# Fitting a minibinder to a Sinomicrobium response regulator

A tryptophan sits in a loop of this target, a response regulator from Sinomicrobium, at a site that also offers phenylalanines and several charged side chains. The binder is a helical protein of 94 residues. Every structure and outcome here is computed, and no affinity has been measured.

Target sequence: MKRTFFKLAIVDDDEYSIKLFEKTVKEIKLWVGLMVFRNESELTAYLSDRQNNVPNILFLKLNLPDKNVLVYLQELRKQQRLQNTLITVYSVTASEESIEEVFVNGANIYMDQPRTYEEFKTVLEKVLKINFQYLESNLNIENFLYRI

Starting binder: MEEMSDEEVEEKKDDFLAFLGFIVRELSDSEEEFDEFRAAIDELADLLEEKKDSKAARKFLKEVSRAKVLKEVGGKKGGLRRFLKRVKKFLKRL

Here is the predicted structure of the unmutated complex.
Amino acid sequence: MKRTFFKLAIVDDDEYSIKLFEKTVKEIKLWVGLMVFRNESELTAYLSDRQNNVPNILFLKLNLPDKNVLVYLQELRKQQRLQNTLITVYSVTASEESIEEVFVNGANIYMDQPRTYEEFKTVLEKVLKINFQYLESNLNIENFLYRI
Amino acid sequence: MEEMSDEEVEEKKDDFLAFLGFIVRELSDSEEEFDEFRAAIDELADLLEEKKDSKAARKFLKEVSRAKVLKEVGGKKGGLRRFLKRVKKFLKRL
Repeated sequence: MKRTFFKLAIVDDDEYSIKLFEKTVKEIKLWVGLMVFRNESELTAYLSDRQNNVPNILFLKLNLPDKNVLVYLQELRKQQRLQNTLITVYSVTASEESIEEVFVNGANIYMDQPRTYEEFKTVLEKVLKINFQYLESNLNIENFLYRI
Repeated sequence: MEEMSDEEVEEKKDDFLAFLGFIVRELSDSEEEFDEFRAAIDELADLLEEKKDSKAARKFLKEVSRAKVLKEVGGKKGGLRRFLKRVKKFLKRL
């Protein structure tokens, strides 16, 4: 089994997007593990076990059928364990108002949903770079807002 | 002085090694060079696991930070090689 030092999580119900993300993480050739959750309830169940490691970066699809993302972001940000988790929200389309609401409720990054492997690779590389630069400076992660 | 729990030690170890992985990816000029650095980091991971109960190793993990690593590496492959060699030598003596 390959060792993992850095954990990504994705919450997405689209199998195509999940498979592209899995391929991208594998090809980056770092000690990065990927956890896949098909809805918000699966992630919540995972986090309820305090022995499970929290993700370093969470990718959250905006329009999931299970729970309103804005409400879910509020719930995630109340958990002290996640205070250093970089949260990226993505969607095919979103109004400027929706994007602002995502940031107000605790997301750090908003991005357009990648549609190809090359787009997923570019975005993942950017998000990883932001994560390492962001925590390097010891800045409060709540105040770090990026739109890709 | 309060010592880190086993969980905190593991978290510090993973953060340190992941950050080294990111630095290696940024500094390597070829896939062969990248693979050489990856092997060095795997060796560090093995040493840190072997020495996880050592008081000196736990102190190192408590005190090491991303900022300190960057300062010692200096954004250069030579600095990275020197840093990895020094840490490996330190851990092997424990």

Each design makes replacements in the incumbent, the best binder so far, and is compared with it.

## The acidic residues of helix 2

Design 1. Binder E31 forms a salt bridge with target K29, while binder D42 and D46 pair with target R3. D42 also hydrogen-bonds to and packs against target W31, and binder L70, in helix 4, rests on target E136. What follows from E31->Q + D42->S + D46->N + L70->I?

Prediction: A large loss, with no reliable bound arrangement. Removing acids that face basic target residues is a plausible cause, though no single replacement can be blamed.

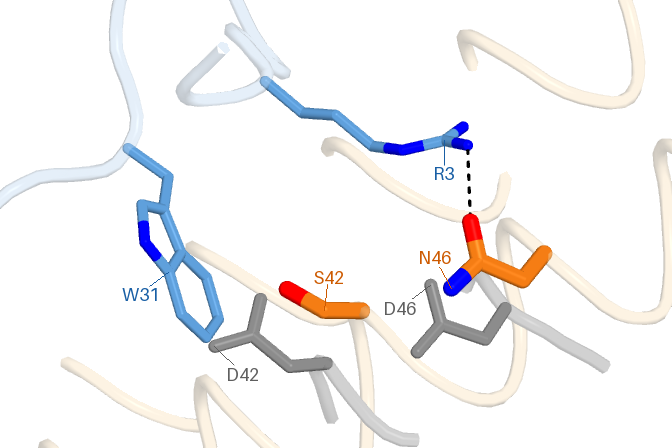
Binder D42->S and D46->N near target R3 and W31, with old side chains gray, new ones orange and target residues blue. The close-ups each come from a single predicted structure, whose polar contacts are dashed; the text follows the consensus of the predictions, so the two can differ.

Design 2. Binder E7, in helix 1, has no lasting target contact, whereas D46 pairs with target R3. How does E7->K + D46->L fare?

Prediction: It comes out far behind, and its placement on the target is uncertain. Leucine cannot balance the arginine's charge, which may explain the result, but E7->K could contribute.

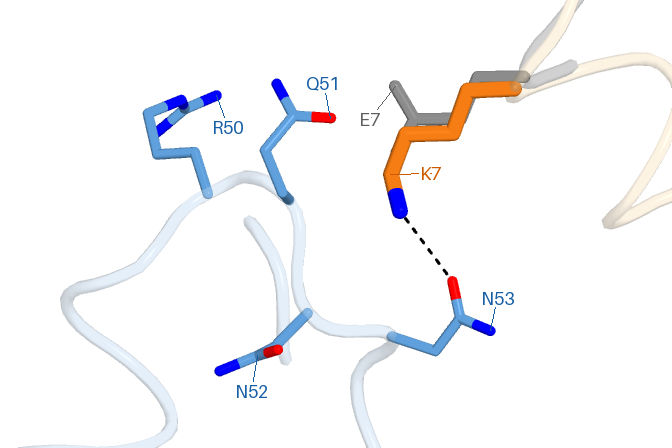
Binder E7->K with target R50, Q51, N52 and N53.

## The aromatic contacts and the body of the binder

Design 3. Binder F22, in helix 1, lies against target K129 and F132. What does F22->R do?

Prediction: The replacement is predicted to be severely damaging, leaving no dependable model of the complex. The ring probably suits target F132 and the hydrocarbon stem of K129, whereas arginine brings a positive charge beside that lysine.

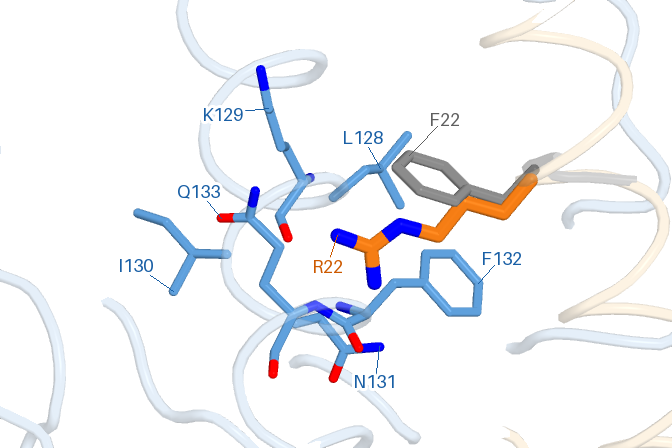
Binder F22->R, laid onto the earlier design's pose, with target L128 through Q133.

Design 4. With F22 still in place, the binder has another ring, F34 in helix 2, covering target K29 and L30. What is the effect of F22->Y + F34->D?

Prediction: Predicted affinity is far lower, and the binder finds no convincing position. Tyrosine keeps a ring, while aspartate puts a charge against a leucine, so position 34 is the likelier cause. This pair alone cannot establish that.

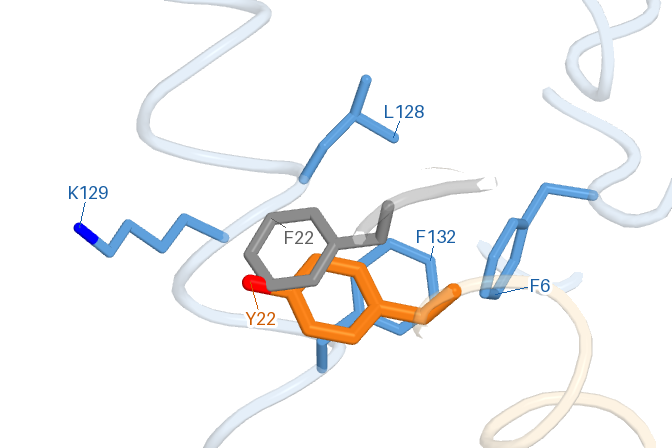
Binder F22->Y with target F6, L128, K129 and F132.

Design 5. In helix 1, binder D14 touches target F5, and binder R25 lies on target L30 and pairs with target E125. Binder D46 pairs with target R3, and binder R66, in helix 4, meets target F132 and L135. How does D14->I + R25->I + D46->E + R66->W compare?

Prediction: A heavy predicted loss, without a trustworthy binding geometry. Isoleucine at 25 cannot form a salt bridge, but that is only one possible explanation among these replacements.

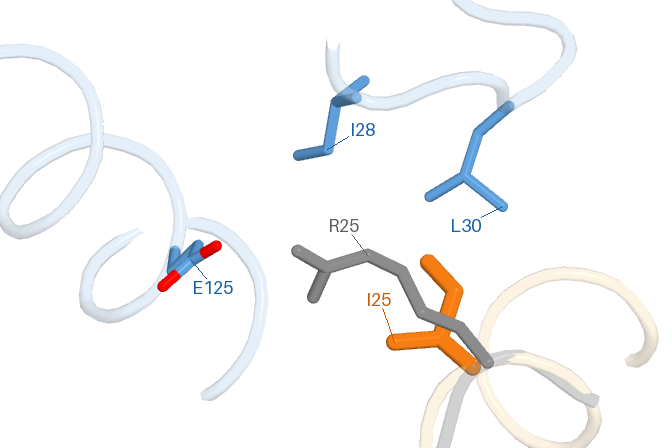
Binder R25->I, laid onto the earlier design's pose, with target I28, L30 and E125.

Design 6. Binder F34 covers target K29 and L30. What happens with F34->V alone?

Prediction: It comes out behind, again with uncertain docking. Valine is hydrophobic but short, so the patch seems to need the reach and breadth of the ring.

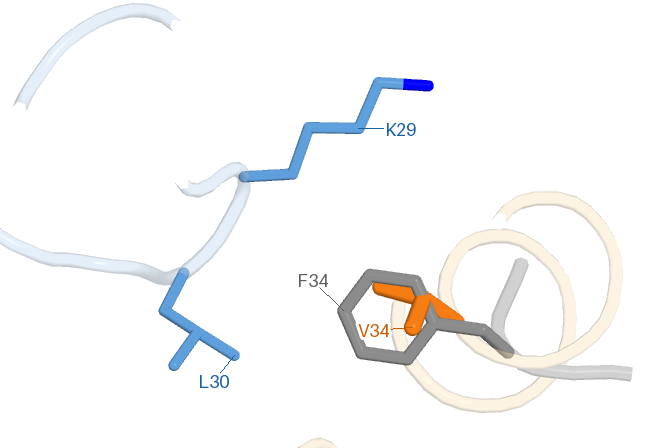
Binder F34->V with target K29 and L30.

Design 7. Binder L80, in helix 5, makes no consistent contact with the target. How does L80->I fare?

Prediction: It comes out ahead and becomes the incumbent. I80 makes no consistent contact either, so the interface does not explain the predicted gain. Packing within the binder is one possibility.

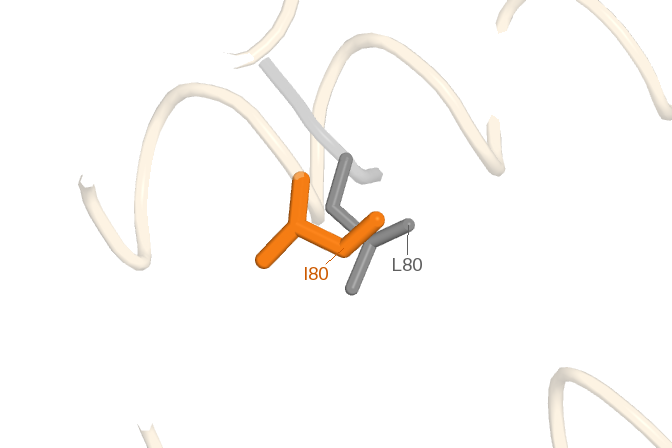
Binder L80->I, with no target residue near enough to draw.

Design 8. Binder F22 rests on target K129 and F132, and its neighbor I23 has no regular target contact. What comes of F22->Y + I23->L?

Prediction: The pair is predicted to be advantageous, and both replacements join I80 in the incumbent. Y22 keeps the ring's contacts, and L23 stays off the target. Binder R25 now packs against target I28 and hydrogen-bonds to its backbone, suggesting that helix 1 seats better, though neither replacement can take sole credit. Since tyrosine is accommodated here, F34->D looks more responsible for the result of design 4.

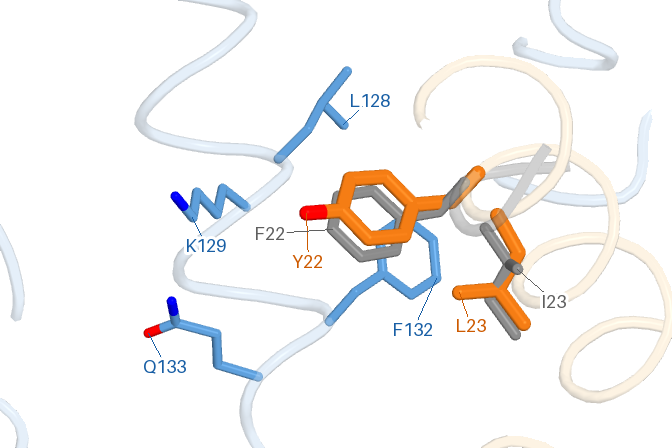
Binder F22->Y + I23->L with target L128, K129, F132 and Q133.

## The flanks on helices 1 and 4

Design 9. Binder D14 touches target F5. In the incumbent, binder R66 lies on target F132 and hydrogen-bonds to the backbone of target N131. What does D14->R + R66->K do?

Prediction: Predicted affinity is lower. R14 still touches target F5, but K66 gives up the arginine's contacts, instead packing on target E136 and bonding to it through the binder backbone. Lysine lacks arginine's flat, hydrogen-bonding tip, which may matter, although the effect of R14 cannot be separated.

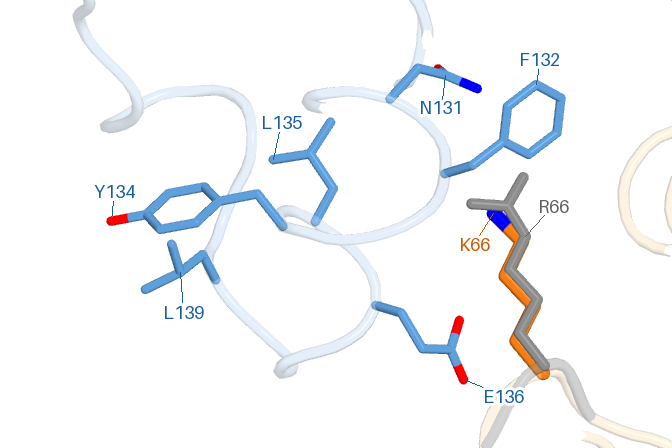
Binder R66->K with target N131, F132, Y134, L135, E136 and L139.

Design 10. Binder V69, in helix 4, has no persistent target contact. What is the effect of V69->I?

Prediction: It is predicted to be tolerated, finishing about level, and the incumbent stays. I69 also remains off the target, so the added methyl group apparently matters little.

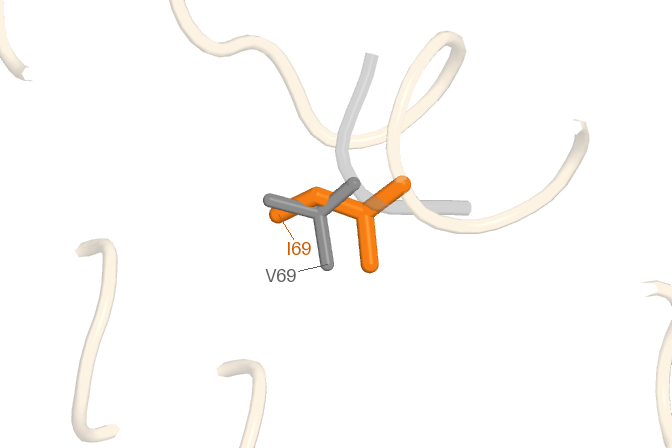
Binder V69->I, with no target residue within drawing range.

Design 11. Binder K12, in helix 1, just grazes target N138. How does K12->R compare?

Prediction: There is essentially no change, and the replacement is not kept. R12 holds no lasting contact, which suggests that the light touch contributes little.

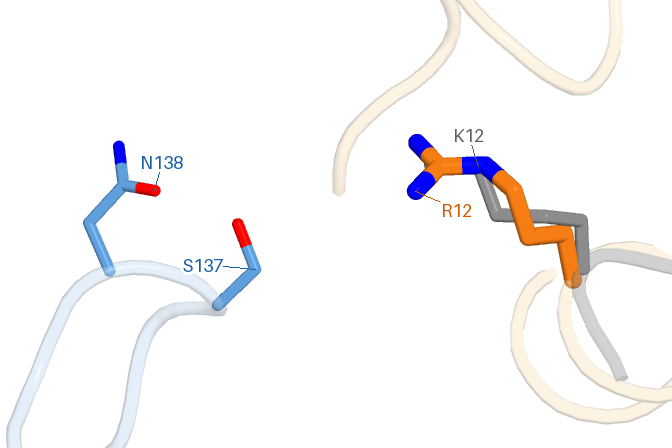
Binder K12->R with target S137 and N138.

## Helix 2, the loops and their neighbors

Design 12. Binder A45, in helix 2, sits against target R3 and F5. What follows from A45->L?

Prediction: A large predicted loss. L45 touches target F5 but no longer R3. Farther off, binder R25 moves away from target K121 and loses both its packing on target I28 and its salt bridge with target E125. The larger side chain probably acts as a wedge, shifting the binder across the site.

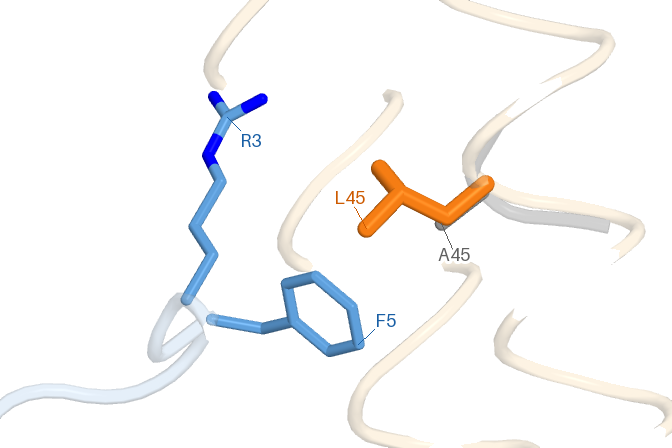
Binder A45->L with target R3 and F5.

Design 13. Binder D46 forms a salt bridge with target R3. What happens with D46->E alone?

Prediction: It comes out behind, although E46 keeps the salt bridge. The contacts therefore give no clear explanation. Glutamate's extra length and flexibility may make the same pairing less favorable.

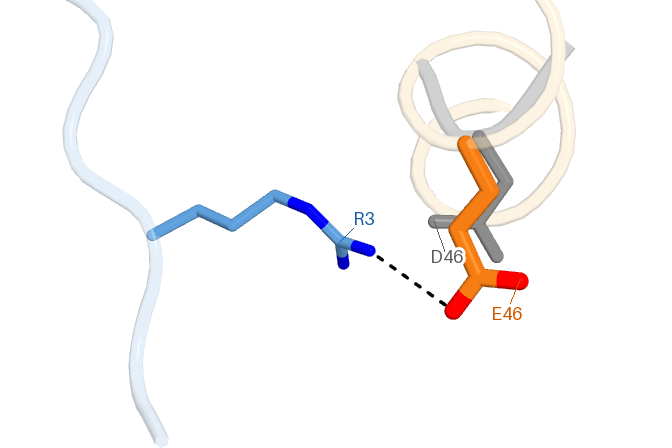
Binder D46->E with target R3.

Design 14. Binder I41, in helix 2, packs against target W31. Binder V69 and the loop residues S54 and G74 have no regular target contacts. How does I41->V + S54->K + V69->I + G74->K fare?

Prediction: Predicted affinity is higher, and all these replacements enter the incumbent. V41 still meets target W31, K74 adds a hydrogen bond to target Q133, and K54 and I69 stay off the target. Binder Y22 gains contact with target L128, while binder R38 loses a hydrogen bond to the backbone of target K29. The long reach of K74 may help, but only V69->I has been tried alone, and it made little difference.

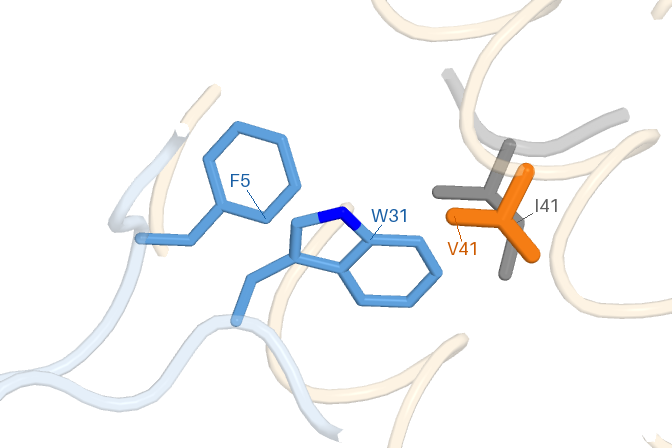
Binder I41->V with target F5 and W31.

Design 15. Binder S65, in the loop before helix 4, brushes target E136. What does S65->P do?

Prediction: It is predicted to be very damaging. P65 has no stable target contact, binder Y22 loses its hydrogen bond and packing with target Q133, and binder R38 stops packing on target K29. New contacts appear, with binder D14 pairing with target K7 and binder R66 and L70 meeting target L135 and E136, respectively, but they do not compensate. Proline's rigid backbone may reposition helix 4 and alter the wider fit.

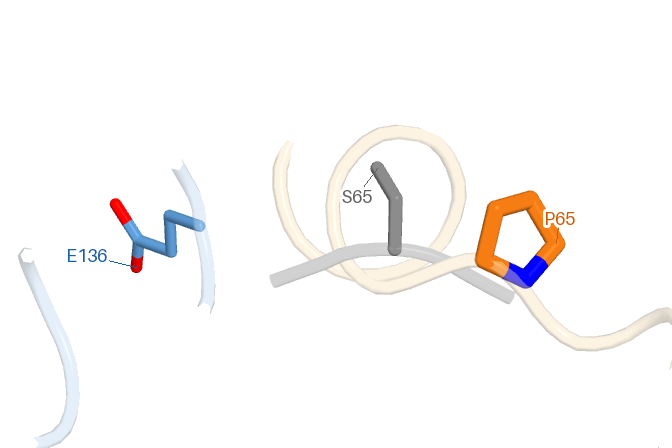
Binder S65->P with target E136.

Design 16. Binder L17, in helix 1, lies on target F5. Binder R25 bonds to the backbone of target I28, packs on I28, L30 and E125, and pairs with E125 despite the like charge of target K121 nearby. Binder F34 covers target K29 and L30, and binder D46 pairs with target R3. What comes of L17->D + R25->Y + F34->S + D46->E?

Prediction: The design falls far behind, with no credible bound arrangement. It strips hydrophobic surface from positions 17 and 34 and removes the charge at 25. Shrinking F34 and lengthening D46 were each predicted losses alone, so several effects probably add up.

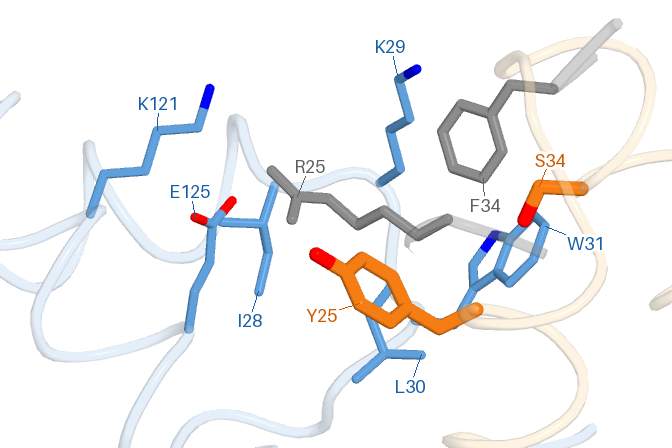
Binder R25->Y + F34->S with target I28, K29, L30, W31, K121 and E125.

## The interface as a whole

Design 14 is the best overall. It comes out far ahead of the start in the prediction, and its interface is modelled with confidence. It carries F22->Y + I23->L + I41->V + S54->K + V69->I + G74->K + L80->I.

Final binder: MEEMSDEEVEEKKDDFLAFLGYLVRELSDSEEEFDEFRAAVDELADLLEEKKDKKAARKFLKEVSRAKILKEVKGKKGGIRRFLKRVKKFLKRL

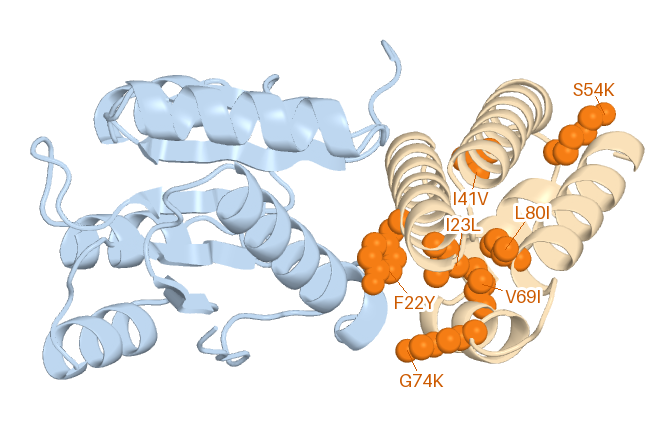
The final complex, with the target pale blue, the binder pale orange and side chains that differ from the start as orange spheres.

The predictions favor aromatic rings at binder positions 22 and 34. Y22 lies against target L128, K129, F132 and Q133 and hydrogen-bonds to Q133, while F34 covers target K29 and L30. Binder L17, A18 and F19 extend the hydrophobic face over target F5, F6 and F132, and V41 meets target W31. Binder position 45 appears to need a small side chain such as alanine.

Around this face, the predictions favor keeping the charge pairs: binder D42 and D46 with target R3, binder E31 with target K29, and binder R25 with target E125. Binder R66 and K74 add hydrogen bonds around target F132. Of these polar positions, only 46 was varied alone, so the case for the others is less direct.

The predictions argue against arginine at binder position 22, a small side chain at 34, bulk at 45, glutamate at 46 and proline at 65.